Engineer: The target is a putative copper chaperone, CopZ from Gemella, and the binder is an antibody Fv. What are the starting sequences, and how does the design sit?

Analyst: CopZ proteins carry copper inside the cell, using paired cysteines. Both chains are numbered straight through from their first residue.

Target sequence: MKRFKIGGMGCTHCVRIIEETVSALDNVKSASVDFENKVLTVEYVEGEKVDEIIKAVEEIGYELTEI

Starting design: VH: QVQLQESGPGLVKPSETLSLTCTVSGGSIKYPVLLWGWIRQPPGKGLEWIGSIDYKGNTLYNPSLKSRVTISVDTSKNQFSLKMNSMTAADTAVYYCARMQGLREYDGSGYYYVQIKYWGQGTLVTVSS VL: QSALTQPPSVSGAPGQRVAISCTGSSANISDDNTVHWYQQLPRTAPKLLIYGDGNRQSGVPDRFSGSQSGTSASLVITGLQPEDEADYFCQSFDISLRALVFGTGTKVTVL

Predicted starting complex, target first:
Amino acid sequence: MKRFKIGGMGCTHCVRIIEETVSALDNVKSASVDFENKVLTVEYVEGEKVDEIIKAVEEIGYELTEI
Amino acid sequence: QVQLQESGPGLVKPSETLSLTCTVSGGSIKYPVLLWGWIRQPPGKGLEWIGSIDYKGNTLYNPSLKSRVTISVDTSKNQFSLKMNSMTAADTAVYYCARMQGLREYDGSGYYYVQIKYWGQGTLVTVSS
Amino acid sequence: QSALTQPPSVSGAPGQRVAISCTGSSANISDDNTVHWYQQLPRTAPKLLIYGDGNRQSGVPDRFSGSQSGTSASLVITGLQPEDEADYFCQSFDISLRALVFGTGTKVTVL
């Protein structure tokens, strides 16, 4: 399980956009965004793929920093 | 650095079919929140959405145009295309391809929170004898 | 007619405030169906300016702001600059038409 600080998220619809994007990645069991604290929490099925998660979220226009 | 480029003929005769292709570079087509769209603008006038497709091939069309429009996607070439039958002078416009981002309603009947983040440069299509 | 109506033109002197209205209906502007705004400079493609309920796209100056209430939305430009002279379009999805719809467009002139 890994957590990330989210940059560029200004609306509640962004929560679903980020969650749907990350949940579609291979080996991701779940993705949950805390809008108030700007934190993404990702649970893996197997192996951690931090760089792939950051790349996917940046591709759709947001920034991630691992915490 | 996502870039979109329209290609196709600039002149179409009345009653014939318009065929345009959009080539996408500098980004992935595979994310489910991405939608690939066509928008047109008659010279000096407003914008009209034609339709959109996701990477799995699911489409939504402007109902006013649906009977003569087909949008398709080729993920292996990072391209999507527009065919519009029965062109008339009223269809003369700049045609834009676009990367859209948003959420599709569960029943597939519409979108919500859909924005158009990247636009191609546009290609003028003139319908004339 | 268009599902989203805008004034055809607005004008202001440099440094002034201008506002562009976007008037719709419950089918296309609501709490869950928000308005996005685009700037189109002459002979160029439109560019996303404001998305959702007032969020600025990256690189857009903070003199641009958006809001919506009821079935209307507004784009406000404060500190008007000569480079703001352009056409501006609002956009949403209309659930009755089942179509992505654009406003009629507003030309902003800087005097």

The modelled design covers two target helices and nearby loops. Heavy-chain CDR-H1 places Tyr31 on target Ala56 and Glu59, Pro32 on Ala24 and Val33 on Ile17. In CDR-H3, Arg99 and Gln101 hydrogen-bond to the backbone of Glu59 and Ile60, Leu103 covers Arg16 and Ile17, and Tyr112 and Tyr113 reach His13. The structures and the binding changes are all computed: each variant is judged by how a structure prediction model scores its interface, and nothing is measured.

Engineer: Does the binder bind the target better with heavy-chain Y31R + L34F and light-chain Y51L?

Analyst: No, far worse by prediction, so the parent sequence stays. Tyr31 rests on target Ala56 and Glu59, while heavy-chain Leu34 grazes Ile60 and light-chain Tyr51, a framework residue, grazes Gly8. With all three changed, the model no longer places the binder with confidence. Losing the Tyr31 ring is a plausible cause, but the mutations aren't separated.

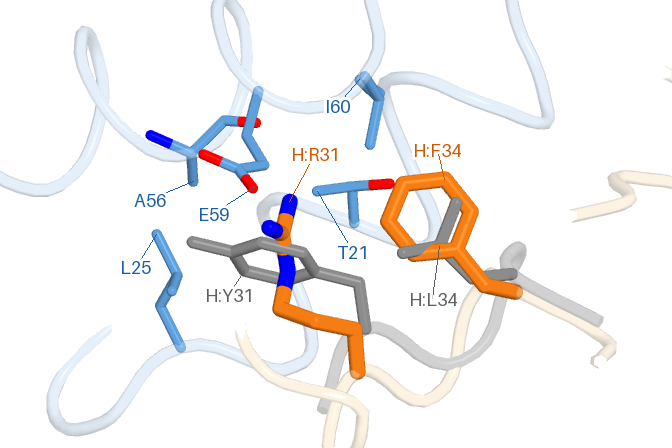
Heavy-chain Y31R + L34F laid onto the parent's pose, near target Ala56, Glu59 and Ile60; the old side chain is gray, the new one orange and the target's residues blue. Throughout, dashed lines are the polar contacts of just the one model drawn; a bond that most other predictions lack is treated as absent in the text.

Engineer: Determine whether heavy-chain S28R retains, exceeds or falls short of the parent's binding.

Analyst: It is predicted to retain it, so the parent sequence is unchanged. Ser28, in CDR-H1, only brushes target Glu59. Arg28 brushes Leu25, Glu52 and Glu59, and neighbouring Tyr31 picks up a hydrogen bond to Glu59. The new positive charge suits those acids, but its contacts are slight, which may be why little changes.

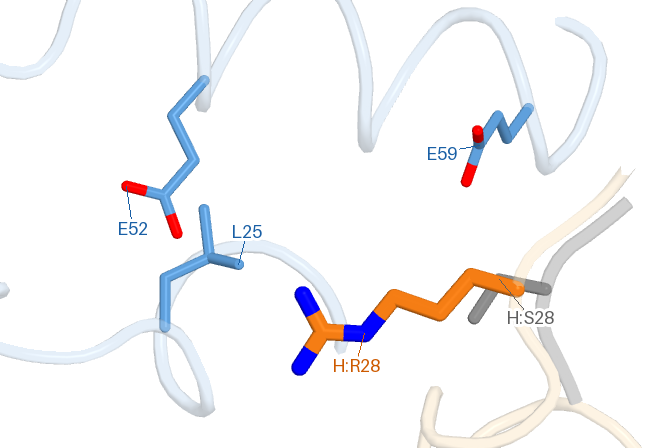
Heavy-chain S28R near target Leu25, Glu52 and Glu59.

Engineer: Should I expect heavy-chain P32V + G102A to boost binding?

Analyst: No, expect a large decline; the parent sequence stands. Pro32 in CDR-H1 sits against target Ala24, and Gly102 in CDR-H3 has no lasting target contact. The variant's binding arrangement can't be modelled reliably. Valine is also small and nonpolar, so the contacts don't explain so large a drop, and the pair doesn't show which mutation matters.

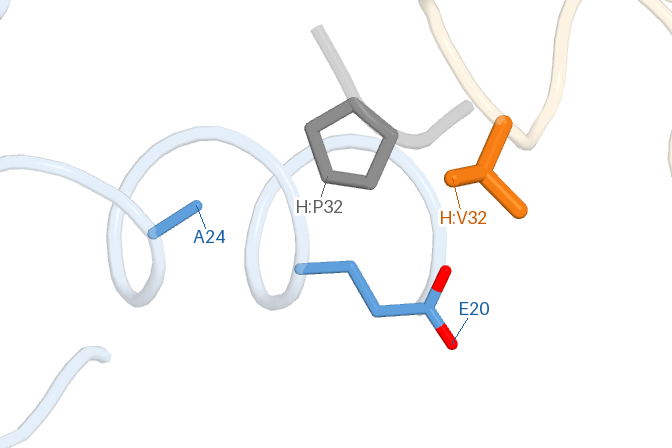
Heavy-chain P32V near target Glu20 and Ala24.

Engineer: Before I put heavy-chain V33K + L103K + Y113H on the order sheet: does this design hurt binding to the target?

Analyst: Yes, the prediction is that binding suffers badly, and the parent sequence remains. Val33 covers target Ile17, Leu103 covers Arg16 and Ile17, and Tyr113 lies on Cys11, His13 and Ile17. None of these contacts can be trusted in the variant. Two lysines put positive charge beside a nonpolar isoleucine and a positive arginine, a likely reason for the loss, though the three mutations are tested only together.

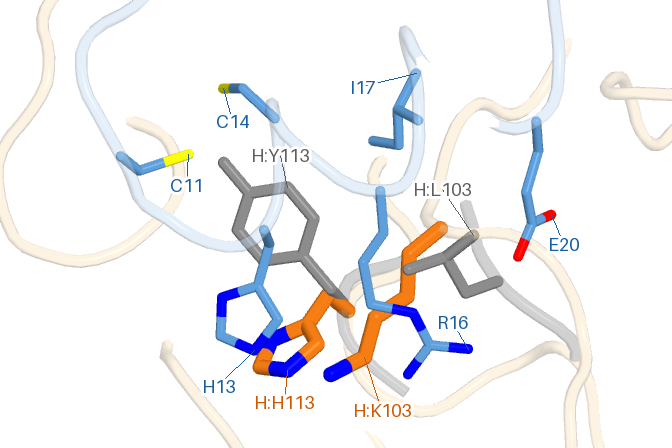
Heavy-chain L103K + Y113H laid onto the parent's pose, near target His13, Arg16 and Ile17.

Engineer: I'm curious whether heavy-chain V33Y alone leaves the target bound more firmly than the parent sequence does.

Analyst: No, far less firmly, according to the model, so valine stays. Val33 is the CDR-H1 residue against target Ile17. With tyrosine there, no dependable arrangement emerges. The ring is much larger than valine, and the likely problem is that this spot lacks room for it.

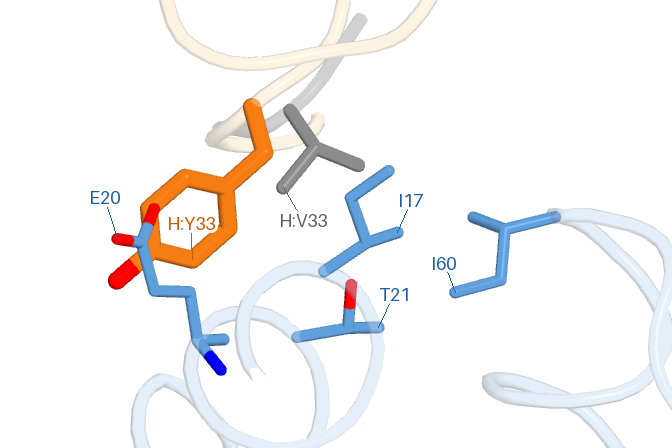
Heavy-chain V33Y laid onto the parent's pose, near target Ile17, Glu20, Thr21 and Ile60.

Engineer: Does the binder do better with histidine there instead, V33H?

Analyst: No, worse, the model predicts, though the drop is smaller than with tyrosine. The parent sequence is kept. Valine's contact with target Ile17 is again not replaced by anything the model is sure of. Histidine is both bulkier and more polar than valine, so size remains a reasonable explanation.

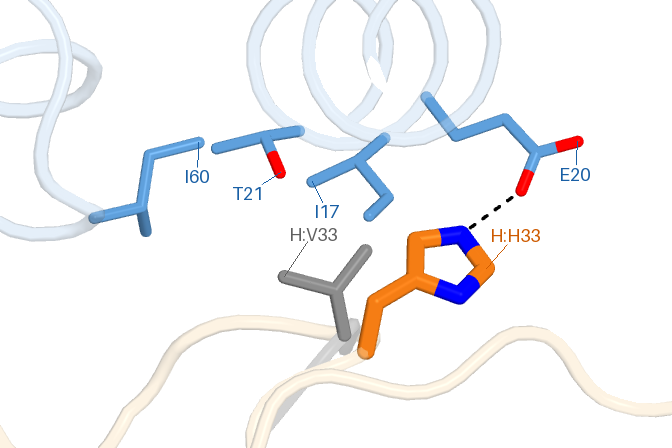
Heavy-chain V33H near target Ile17, Glu20, Thr21 and Ile60.

Engineer: Over to the light chain. Does Y51W retain, exceed or fall short of the parent's binding?

Analyst: It is expected to fall short, so tyrosine stays. Tyr51 is a framework residue that only skims target Gly8 in this parent, and the tryptophan variant has no well-defined placement. So light a contact doesn't account for the loss. Tryptophan keeps an aromatic ring, so aromaticity alone evidently isn't enough here.

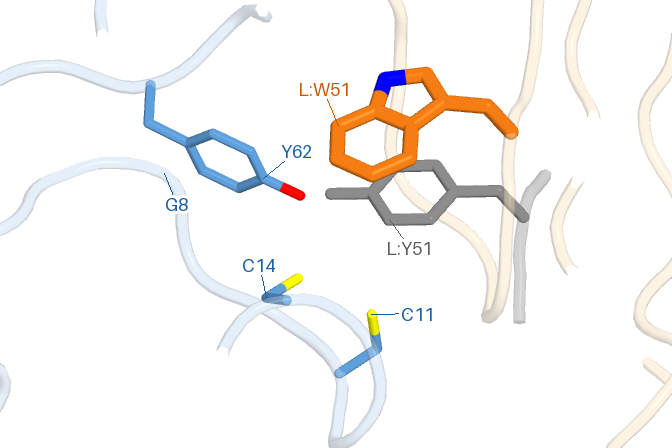
Light-chain Y51W near target Gly8, Cys11, Cys14 and Tyr62.

Engineer: Should I expect heavy-chain Y31D to boost binding?

Analyst: No, expect a steep decline, and no change to the parent sequence. Tyr31 lies across target Ala56 and Glu59, and with aspartate the modelled interface becomes unreliable. Aspartate lacks the ring that covers those residues, which probably matters. The earlier arginine design lost the same ring and also failed, though in company with other mutations.

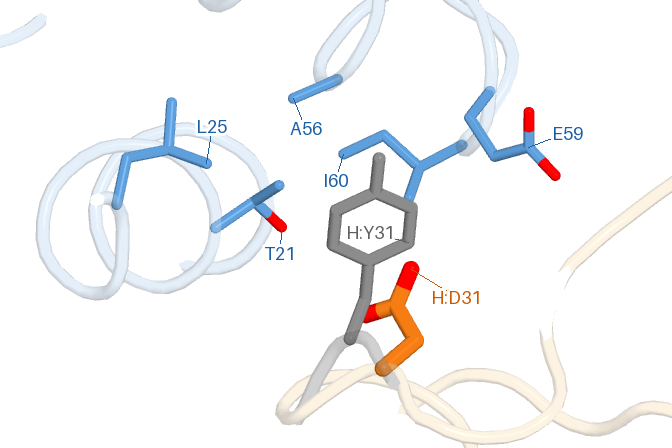
Heavy-chain Y31D laid onto the parent's pose, near target Ala56, Glu59 and Ile60.

Engineer: Before I order heavy-chain Y112D + light-chain N55G: does the pair hurt binding?

Analyst: No, it's essentially neutral by prediction, so the parent sequence is retained. In CDR-H3, Tyr112 rests on target His13 and hydrogen-bonds to Arg16. Asp112 gives up His13 but forms a salt bridge with Arg16, an exchange that may roughly balance. In CDR-L2, Asn55 skims Gly10 and Cys11, and Gly55 skims only Gly10.

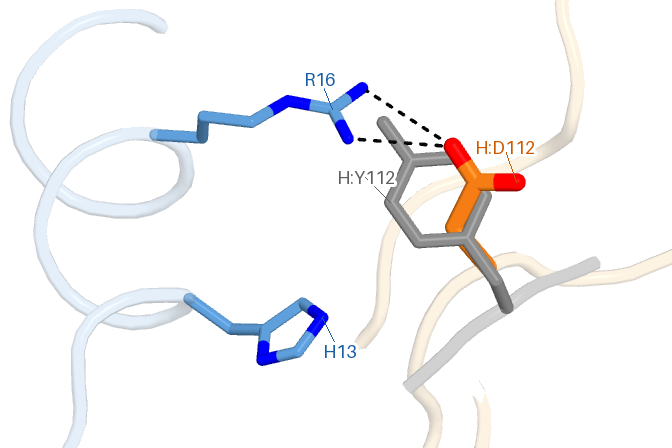
Heavy-chain Y112D near target His13 and Arg16.

Engineer: Would heavy-chain Q101Y + light-chain T34N leave the target bound more firmly than the parent sequence does?

Analyst: Yes, more firmly, the model predicts, and both mutations carry forward into a new parent sequence. Gln101 in CDR-H3 sits on target Ile60 and bonds to its backbone. Tyr101 keeps that bond and also covers Ile17 and Tyr62. In CDR-L1, Thr34 has no lasting contact, whereas Asn34 hydrogen-bonds to His13. Tyr31 now bonds to Glu59, and Tyr31 and Val33 both reach Ile60, while Pro32 loses its hold on Ala24 and Tyr113 lets go of Cys11 and Ile17. The larger aromatic surface at 101 plausibly helps, but the pair can't divide the credit.

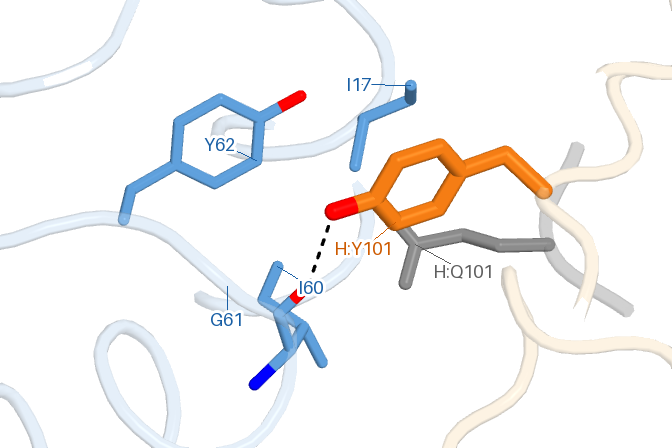
Heavy-chain Q101Y near target Ile17, Ile60, Gly61 and Tyr62.

Engineer: On that new parent, does the binder do better with heavy-chain G102A + E105G + Y106R?

Analyst: No, about the same by prediction, so none is carried forward. All three sit in CDR-H3. Residues 102 and 105 have no steady target contact before or after. Tyr106 lies against target Arg16, and Arg106 still does, despite bringing like charge close. That retained contact may be why little changes, even though heavy-chain Leu34 loses its contact with Ile60.

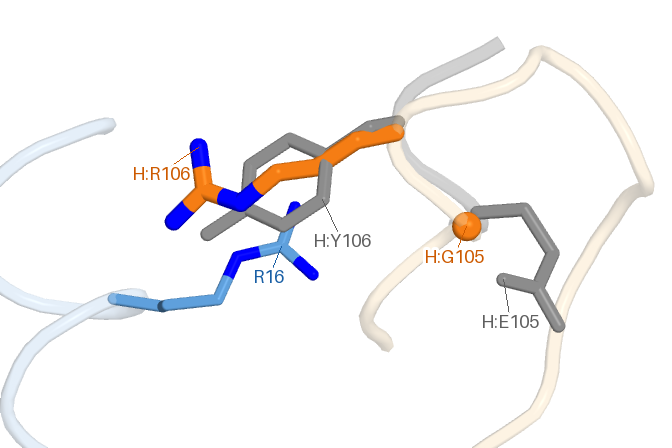
Heavy-chain Y106R + E105G near target Arg16.

Engineer: Back to position 33. Does heavy-chain V33L retain, exceed or fall short of the parent's binding?

Analyst: It is predicted to fall far short, and valine stays. Val33 now covers both target Ile17 and Ile60, and the leucine variant yields no trustworthy interface. Leucine is nonpolar too, so polarity can't be the fault. Its extra size is the likelier one, in line with tyrosine and histidine.

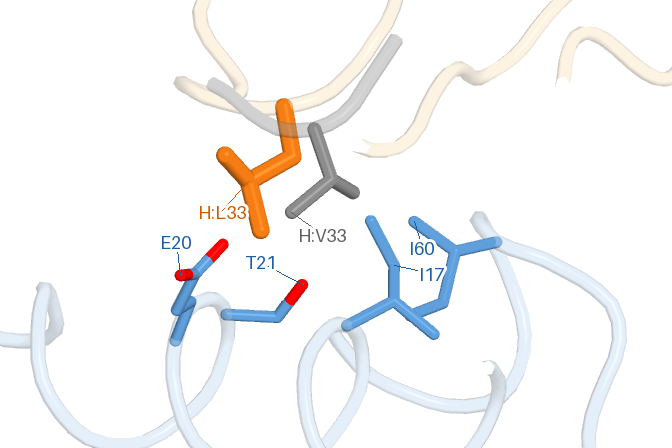
Heavy-chain V33L near target Ile17, Glu20, Thr21 and Ile60.

Engineer: Should I expect heavy-chain P32V + Y113W with light-chain N55A to boost binding?

Analyst: Yes, a boost is predicted, and all three mutations join the parent sequence. Tyr113 in CDR-H3 covers target His13. Trp113 still does, and adds a hydrogen bond to His13 and contact with Ile17. The larger aromatic surface may contribute. At heavy-chain position 32, a faint touch on Ala24 becomes a faint touch on Glu20. In CDR-L2, Asn55 covers Gly10 and Cys11, while Ala55 keeps only Gly10. The three mutations share the credit, and P32V appeared earlier in a failing pair, so its effect is unsettled.

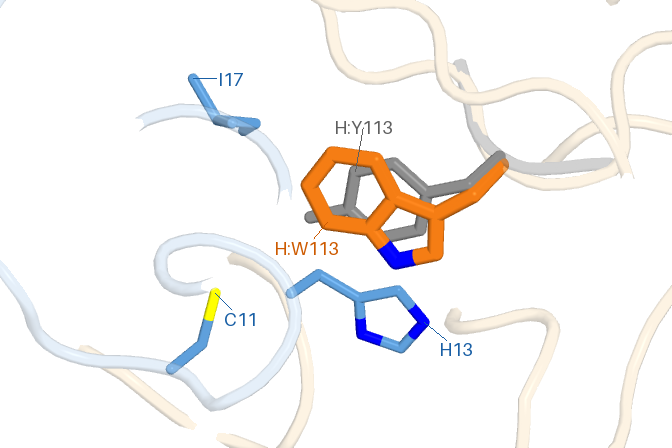
Heavy-chain Y113W near target Cys11, His13 and Ile17.

Engineer: Before light-chain N34D goes on the order sheet: does it hurt binding?

Analyst: No, it's computed to be essentially neutral, so Asn34 stays in the parent sequence. This CDR-L1 residue hydrogen-bonds to target His13, and Asp34 does the same. Both side chains are short and polar, which probably explains the even result.

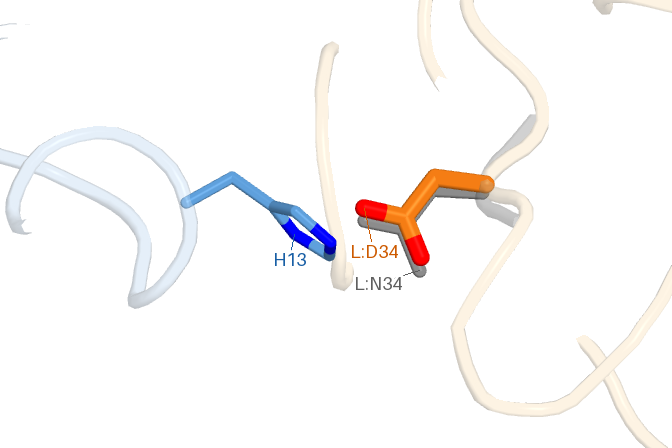
Light-chain N34D near target His13.

Engineer: Does heavy-chain G27D leave the target bound more firmly than the parent sequence does?

Analyst: No, far less firmly, the model predicts, so glycine is kept. Gly27 sits at the edge of CDR-H1 and just touches target Glu59; Asp27 has no steady target contact. Losing so faint a touch doesn't explain a large drop. Negative charge brought near Glu59 could contribute, but that is only a guess.

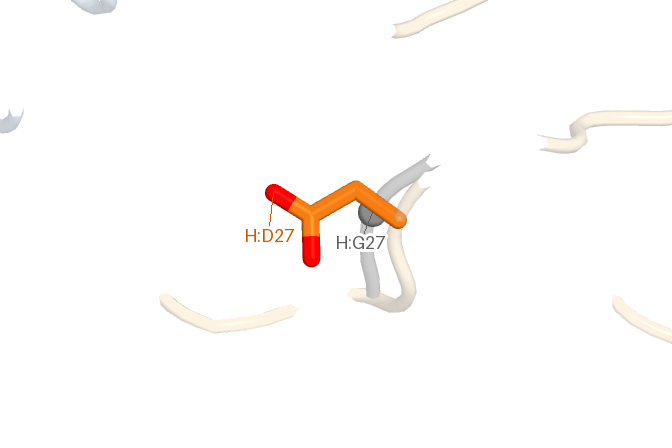
Heavy-chain G27D, with the old binder laid onto the new pose and no target residue close enough to be drawn.

Engineer: Does the binder bind better with heavy-chain K117Q?

Analyst: Yes, better by prediction, and Gln117 enters the parent sequence. Lys117, late in CDR-H3, merely grazes target Gly61. Gln117 hydrogen-bonds to the backbone of Ile60, an uncharged polar contact that likely helps. Elsewhere, the backbone of Ser28 now bonds to Glu59, and Val32 settles on Ala24. This mutation is tested alone, so the gain belongs to it.

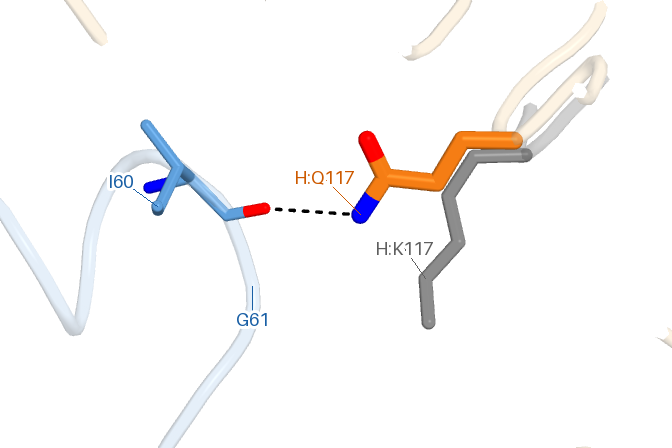
Heavy-chain K117Q near target Ile60 and Gly61.

Engineer: Does light-chain D32G + Y51R retain, exceed or fall short of the parent's binding?

Analyst: It is expected to fall short, so neither mutation is kept. In CDR-L1, the backbone of Asp32 bonds to target His13, and Gly32 loses that contact. Tyr51 now bonds to the backbone of Gly10 and covers Cys11, while Arg51 only skims Gly8, Gly10 and Cys14. Light-chain Asp53 gains Cys11, but heavy-chain Tyr112 loses His13 and light-chain Ala55 loses Gly10. The lost contacts probably account for the decline, with the two mutations' shares unknown.

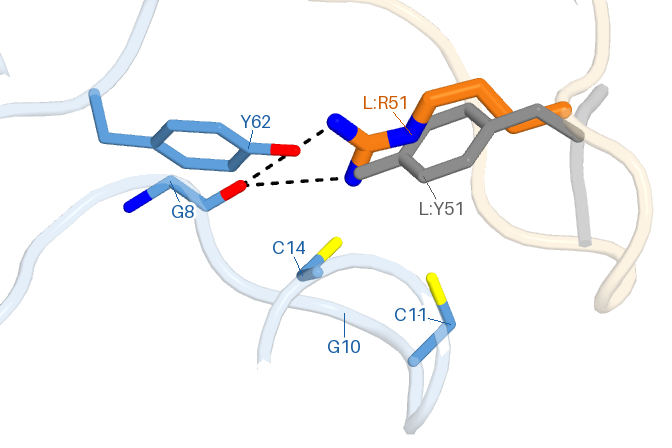
Light-chain Y51R near target Gly8, Gly10, Cys11, Cys14 and Tyr62.

Engineer: Should I expect heavy-chain Y106N to boost binding?

Analyst: No, expect no real change; Tyr106 stays. This CDR-H3 tyrosine hydrogen-bonds to target Arg16 and lies against it, while Asn106 hardly reaches it. Tyr112 also bonds to Arg16 in the parent sequence, which may soften the loss.

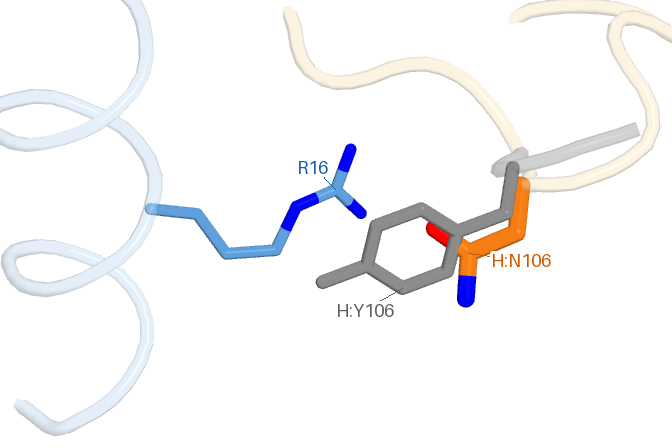
Heavy-chain Y106N near target Arg16.

Engineer: Which design is the overall best, then?

Analyst: The parent sequence as it stands after K117Q. It carries heavy-chain P32V + Q101Y + Y113W + K117Q and light-chain T34N + N55A, and is predicted to bind far better than the starting design.

Final design: VH: QVQLQESGPGLVKPSETLSLTCTVSGGSIKYVVLLWGWIRQPPGKGLEWIGSIDYKGNTLYNPSLKSRVTISVDTSKNQFSLKMNSMTAADTAVYYCARMYGLREYDGSGYYWVQIQYWGQGTLVTVSS VL: QSALTQPPSVSGAPGQRVAISCTGSSANISDDNNVHWYQQLPRTAPKLLIYGDGARQSGVPDRFSGSQSGTSASLVITGLQPEDEADYFCQSFDISLRALVFGTGTKVTVL

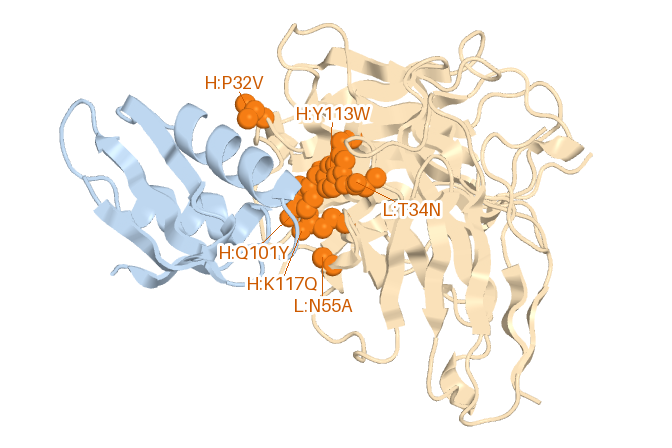
The whole final complex, with the target pale blue, the binder pale orange and the side chains that differ from the start as orange spheres.

Engineer: So what does this target want from a binder?

Analyst: The predictions favor a heavy chain that covers the nonpolar patch around target Ile17, Ala56 and Ile60 while bonding to the polar groups at its edge. Heavy-chain position 31 wants tyrosine: aspartate fails alone, and arginine fails in a group. Position 33 wants something as small as valine, since leucine, tyrosine and histidine all lose, as does a group containing lysine. Position 27 is best left as glycine.

In CDR-H3, a broad aromatic that can also hydrogen-bond looks favorable at 101 and 113, though both gains came with other mutations. Glutamine at 117 has the clearest support. Arg99 and Leu103 also hold the modelled interface, but Arg99 is never varied, and Leu103 only within a failing group.

On the light chain, position 34 suits a short polar residue facing target His13, either asparagine or aspartate. Tyrosine at 51 is the safest choice: tryptophan loses alone, and leucine and arginine lose in groups.

Some positions are forgiving. Heavy-chain 28 and 106 accept changes with little effect, and 112 tolerates aspartate alongside a light-chain change. Valine at 32 remains ambiguous, having appeared in both a losing and a winning combination. What to avoid, on these predictions, is bulk at 33, loss of the ring at 31, and acid at 27 or 31 near target Glu59. Whether any of these designs truly binds is still unknown.